# Fitting a nanobody to a CBS domain protein

A threonine on one of the target's loops offers hydrogen bonds through both its backbone and its hydroxyl group. Around it lies the site explored here, on a CBS domain-containing protein from Planctomycetota.

Target sequence: MRKTIAELMSVDFVTVTARMSLEEALILLLESDATELCVVDGQDRFEGIVTDYDLLKSHLNLNGQLASHAVGSIISRAVTVLPANAFIEQAIPLFRDGSCSRAYVCRDGRLLGRISRSNVLSHLSGRDRVVETPPAVRSVRTTLSTGHSATIDTREATPPAPLFMATPTVSVLGSLCVERS

Starting nanobody: DVQLVESGGGLVQPGGSLRLSCAASGRLFSLTSFGWFRQAPGKAREFVVAINRDGSIYDAVSLEGRFTISRDNAKNTVYLQINSLRPEDTAVYYCASGYTVGSSNLRRPSAYKYWGQGTLVTVSS

All structures and binding effects here are computed, not measured. Numbering is sequential along each chain, rather than following an antibody scheme.

The threonine is target Thr15, initially met by the binder's Arg53 and Tyr99. Each trial makes substitutions in the binder and is compared with the reference, the best design so far.

## N105L, R107L and S110G

Binder Asn105 bonds to target Leu112, binder Arg107 bonds to target Pro135, and Ser110 grazes the surface. Can nonpolar replacements serve? The trial is predicted to be neutral. The pose shifts and both hydrogen bonds go, perhaps offset by Leu105 packing against target Phe13.

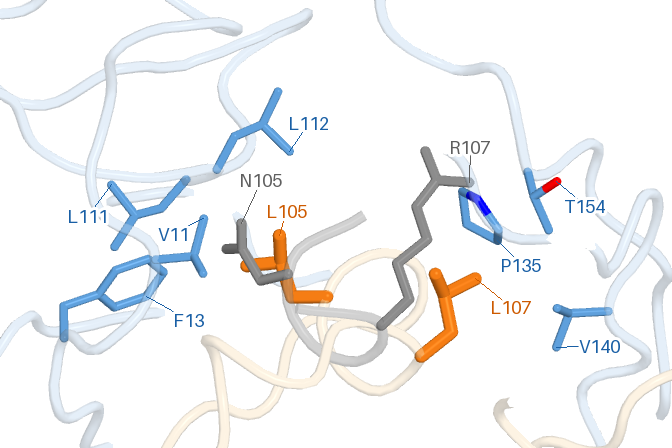
R107L and N105L near target Val11, Phe13 and Pro135, with old side chains gray, new ones orange and target residues blue. Dashes in these pictures mark polar contacts in a single prediction; the text follows the consensus of the predictions, so the two can differ.

## R107T and R108F

Binder Arg107 lies against target Pro134 and Val137, and Arg108 against target Val11. What if both are replaced? The design underperforms badly in silico. No reliable pose emerges, leaving the cause unclear.

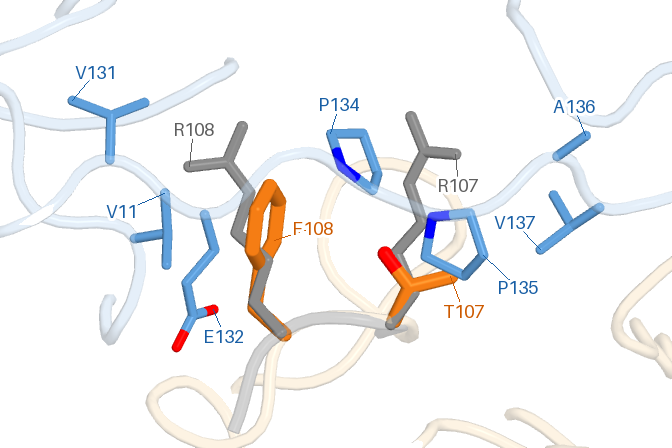
R107T and R108F near target Val11, Pro134 and Pro135.

## V101H and R108I

Binder Val101 touches target Thr15 and Asp44, while Arg108 meets target Val11. How do histidine and isoleucine compare? The predicted effect is neutral. His101 hydrogen-bonds to both of valine's partners and Ile108 keeps the Val11 contact, without any net advantage.

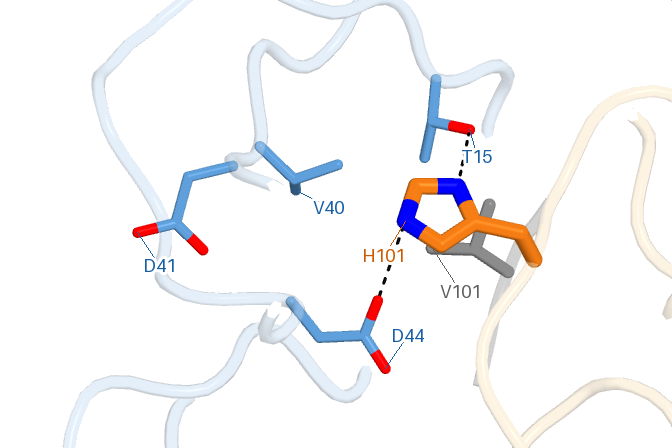
V101H beside target Thr15, Val40 and Asp44.

## L31P, D59E and Y99L

Binder Leu31 touches target Met20, Asp59 pairs with target Arg138, and Tyr99 covers target Val14, Leu28 and Ser32. Can all three change? The combination is predicted to be strongly deleterious, and no dependable pose is found. Losing the aromatic ring or constraining CDR1 with proline could be responsible.

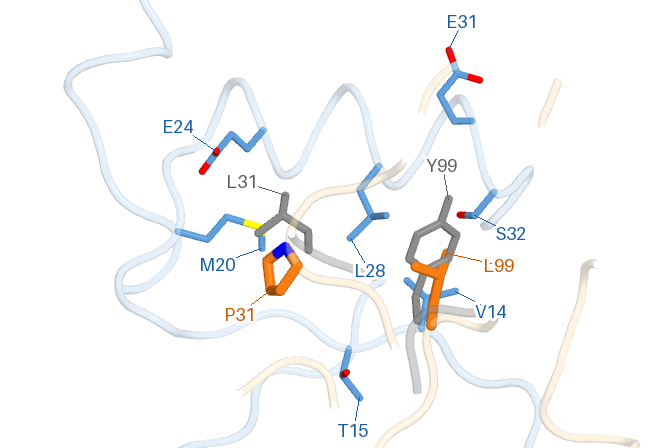
Y99L and L31P near target Val14, Met20 and Leu28.

## D54V and K113S

Binder Asp54 only brushes target Leu144, whereas Lys113 bonds to the backbone of target Ser32. What do valine and serine do? They underperform by a wide margin in silico, leaving the pose uncertain. Serine may be too short to reach, though D54V could also contribute.

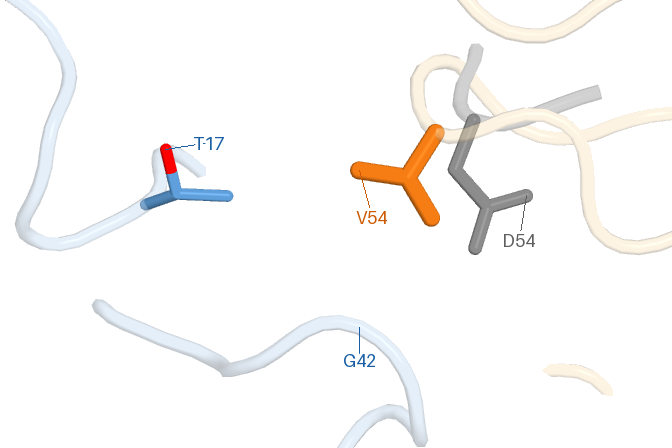
D54V near target Thr17 and Gly42.

## G102I and K113R

Binder Gly102 hardly meets target Asp44, and Lys113 contacts target Ser32. How do larger side chains fare? This design outperforms the reference in silico and replaces it. In a shifted pose, Ile102 packs against target Phe13, Thr15, Asp44 and Leu112, while Arg113 keeps the Ser32 bond. Covering that partly hydrophobic patch is a plausible reason, although neither substitution is tested alone.

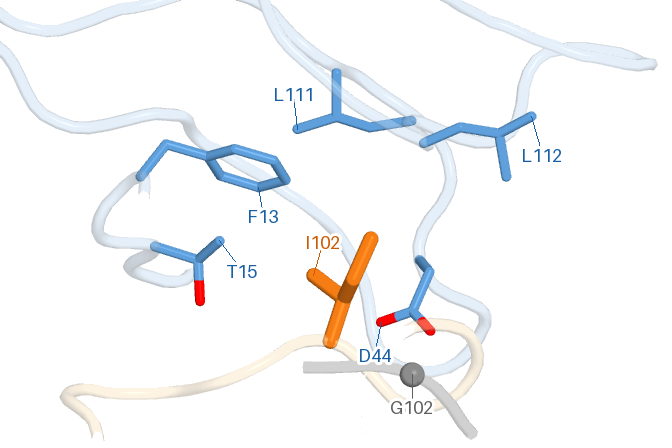
G102I among target Phe13, Thr15, Asp44 and Leu112.

## G55V and Y99N

Binder Gly55 has no lasting contact, while Tyr99 rests on target Val14, Leu28 and Ser32. Will valine and asparagine do? The prediction is strongly deleterious. Asn99 bonds to Ser32 but loses Leu28, suggesting that a small amide cannot replace the ring. Val55 remains away from the target but might strain CDR2.

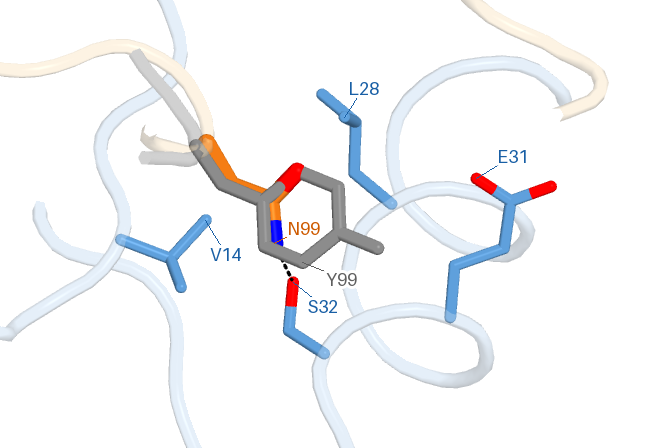
Y99N near target Val14, Leu28 and Ser32.

## S103A and S104E

The backbone of binder Ser103 bonds to target Asp44, and Ser104 skims target Leu112. What happens when both serines go? The pair is predicted to be beneficial and is carried forward. Ala103 retains the backbone bond, while Glu104 packs against Leu112 and forms a salt bridge with target Arg107, the likeliest source of the gain.

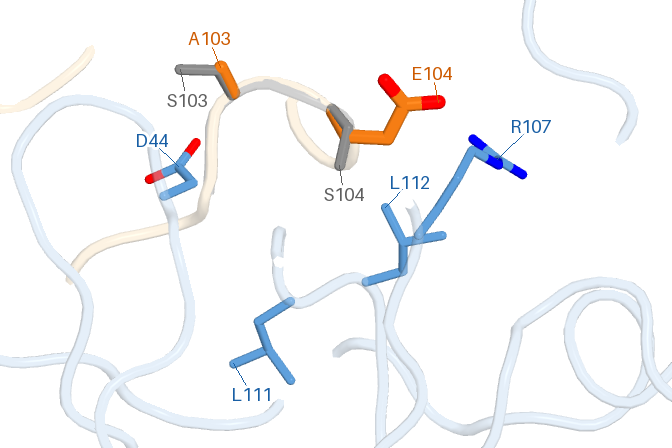
S104E and S103A near target Asp44, Arg107 and Leu112.

## D59E and S110G

Binder Asp59 pairs with target Arg138, and Ser110 now bonds to target Glu132. What follows from lengthening one and trimming the other? The design outperforms in silico, becoming the reference. Glu59 keeps the salt bridge and Gly110 loses the Glu132 bonds, so local contacts explain little. Elsewhere, binder Tyr99 regains backbone bonds to target Thr15, which may help.

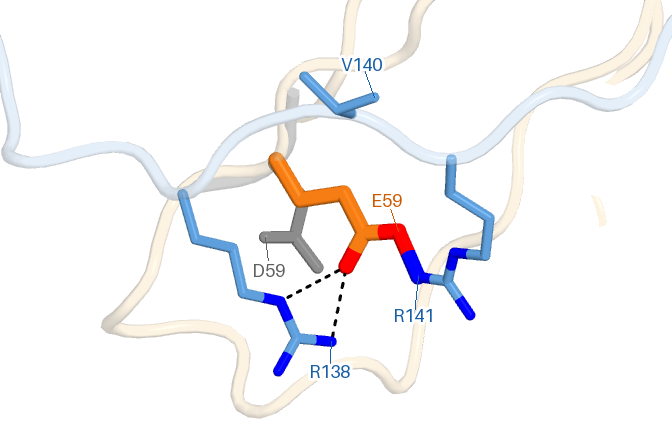
D59E beside target Arg138 and Val140.

## R107N and R108K

Binder Arg107 bonds to target Pro135, and Arg108 packs against target Val11 and Pro134. Can asparagine and lysine stand in? They are predicted to be deleterious. Asn107 preserves the bond, but Lys108 scarcely reaches Val11, and binder Tyr99 loses its bonds to target Thr15. Either loss could matter.

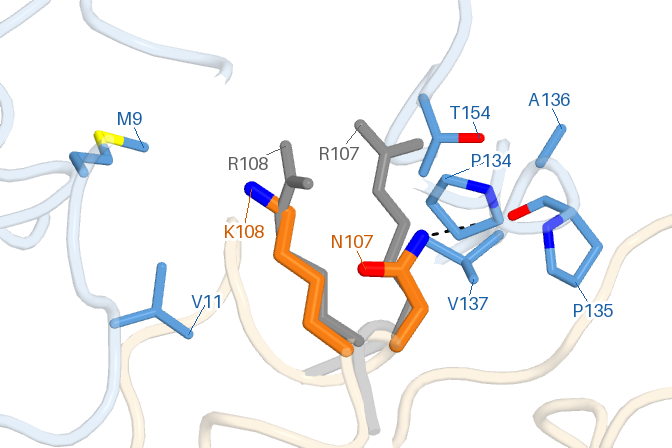
R107N and R108K near target Val11, Pro134 and Pro135.

## L31F, R53S and T100Y

Binder Arg53 bonds to the backbone of target Thr15, while Leu31 and Thr100 make only glancing contacts. What do two rings and a serine bring? The trial falls far short of the reference in silico. Phe31 meets target Met20 and Glu24, and Tyr100 bonds to target Asp44. However, positions 53 and 99 both lose their Thr15 bonds, which probably outweighs those additions.

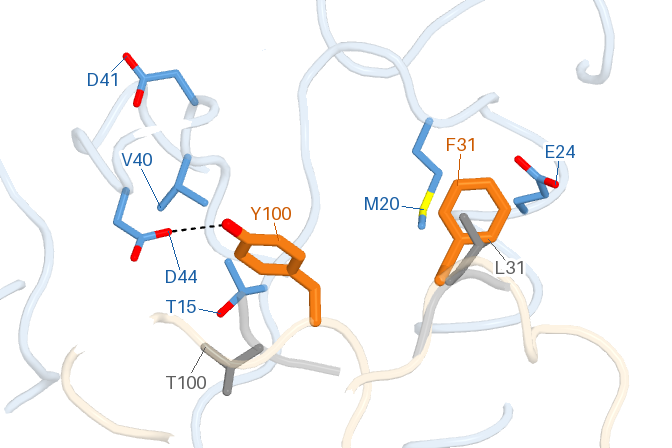
T100Y and L31F near target Thr15, Met20 and Asp44, with the old binder laid onto the new pose.

## L28A and R107G

Binder Leu28 touches target Leu28 and Glu31, and binder Arg107 lies along target Pro134, Pro135 and Val137. Does shrinking them matter? The predicted result is neutral. Ala28 bonds to Glu31 through its backbone, while Gly107 nearly lets go, suggesting that the arginine is dispensable here.

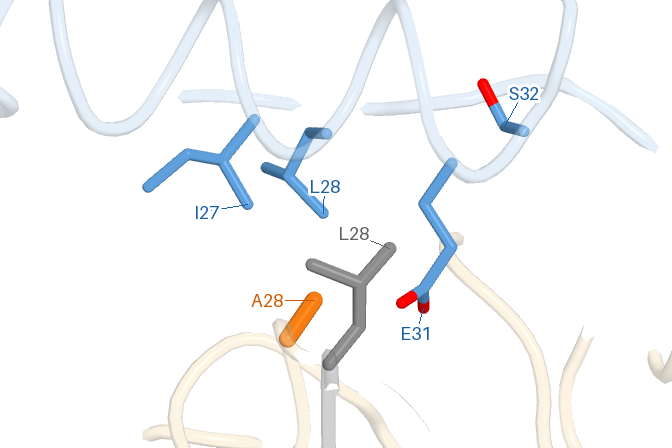
L28A beside target Leu28 and Glu31.

## L28A, Y58D and V101I

Binder Leu28 again starts against target Leu28 and Glu31, Tyr58 touches target Ser139, and Val101's backbone bonds to target Thr15. How does this trio fare? It is predicted to be beneficial and becomes the reference. The pose shifts, Ala28 bonds to Glu31, and Asp58 makes no lasting contact. Ile101 keeps its bond and adds packing against target Thr15, Val16 and Val40, a plausible but unisolated benefit.

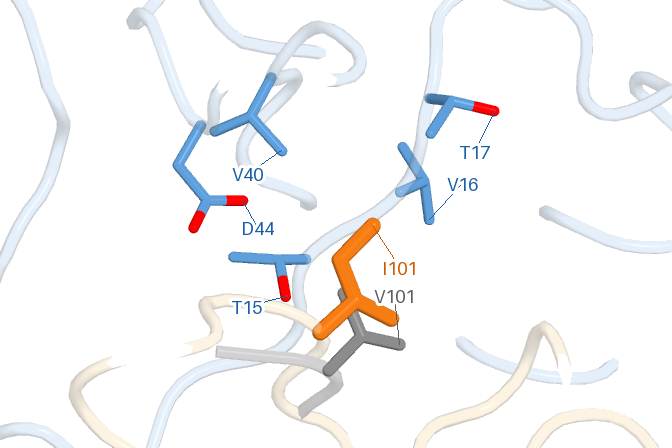
V101I among target Thr15, Val16 and Val40.

## N105R and R108K

Binder Asn105 and Arg108 both touch target Val11, and Asn105 bonds to target Leu112. What about arginine and lysine? They underperform in silico. The pose shifts, Lys108 disengages, and the Leu112 bond disappears along with binder Glu104's salt bridge, suggesting a displaced CDR3. Both trials containing R108K fare poorly, though neither isolates it.

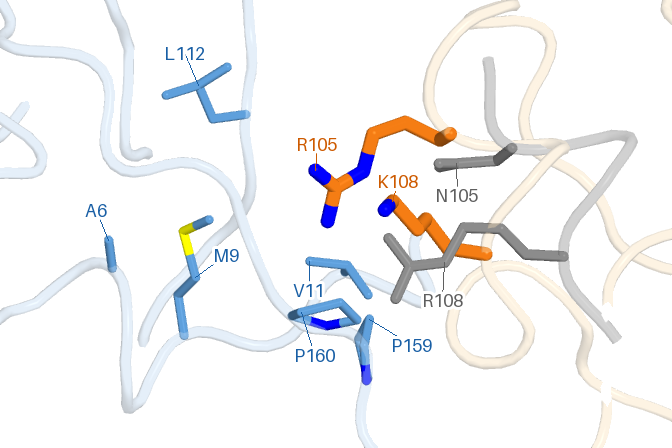
N105R and R108K near target Val11 and Leu112.

## Y99F, N105L and P109L

Binder Tyr99 bonds to target Thr15 and Glu31, Asn105 bonds to target Leu112, and Pro109 has no stable contact. Is a more hydrophobic loop tolerated? The change is predicted to be neutral. In a shifted pose, Phe99 keeps the ring's packing and a backbone bond to Thr15, so the hydroxyl seems optional. Leu105 trades its bond for contact with target Phe13, and Leu109 meets target Glu132.

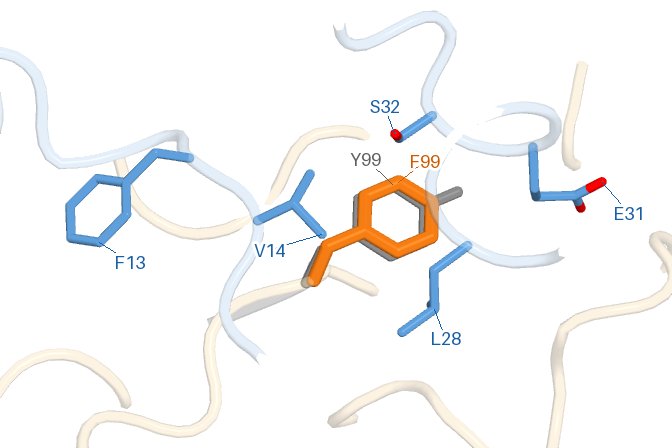
Y99F near target Val14, Leu28, Glu31 and Ser32.

## L31K, T100E and A103G

Binder Leu31 rests on target Glu24 and Leu28, Thr100 grazes target Phe13, and Ala103 bonds to target Asp44. What do two charges and a glycine do? They are predicted to be highly deleterious. The binder adopts a different pose, with none of the three in steady contact. Charges may suit these partly hydrophobic surroundings poorly.

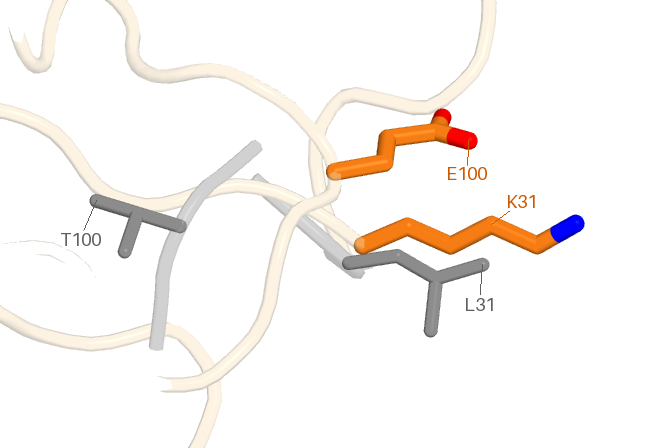
L31K and T100E, with the old binder laid onto the new pose and no target residue close enough to draw.

## R53H and T100V

Binder Arg53 bonds to target Thr15 and touches target Met20, while Thr100 brushes Thr15. Can histidine and valine take over? The design underperforms severely in silico. His53 loses contact and the pose shifts. Val100 bonds to Thr15, but binder Tyr99 and Ile101 no longer do, so disruption around this threonine is the likely cost.

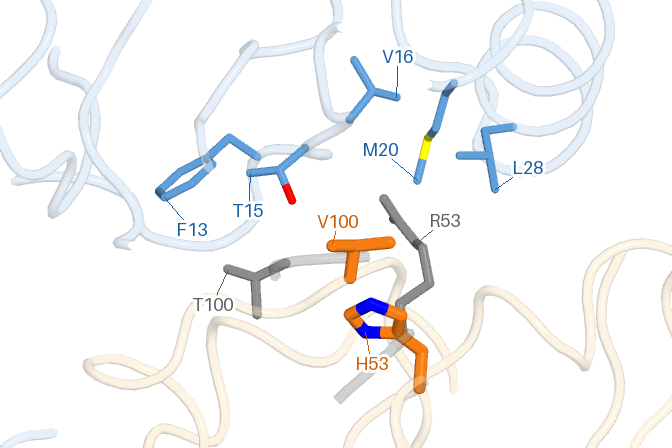
R53H and T100V near target Phe13, Thr15 and Met20.

## What this target wants

The best design carries L28A, Y58D, D59E, V101I, G102I, S103A, S104E, S110G and K113R. It far outperforms the start in silico, with a confidently modelled interface.

Final nanobody: DVQLVESGGGLVQPGGSLRLSCAASGRAFSLTSFGWFRQAPGKAREFVVAINRDGSIDEAVSLEGRFTISRDNAKNTVYLQINSLRPEDTAVYYCASGYTIIAENLRRPGAYRYWGQGTLVTVSS

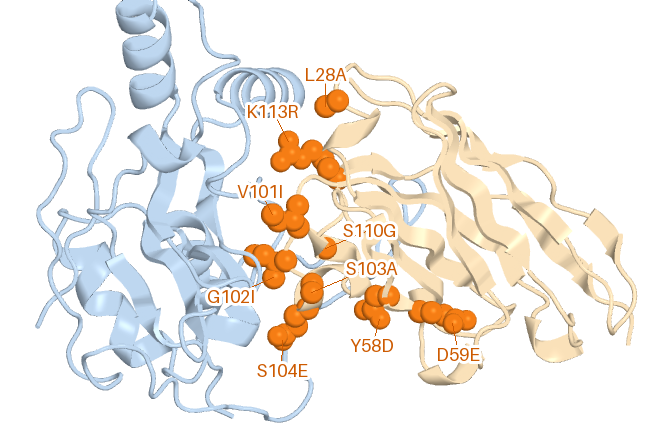
The final complex, with the target pale blue, the binder pale orange and side chains that differ from the start as orange spheres.

The predictions favor hydrogen bonds to target Thr15 from binder Arg53 and the backbones of positions 99 and 101. They favor an aromatic ring at binder 99, over target Val14 and Leu28, and isoleucines at 101 and 102, covering target Val40 and Phe13. Around this core, binder Glu104 pairs with target Arg107, binder Arg113 reaches target Asp12 and Ser32, and the CDR1 backbone bonds to target Glu31. Early contacts with target Pro134 through Val140 are absent from the final interface.

Since substitutions came in groups, the cautions are tentative: avoid nonaromatic residues at binder 99, shorter ones at 53 or 113, lysine at 108, and charges at 31 and 100.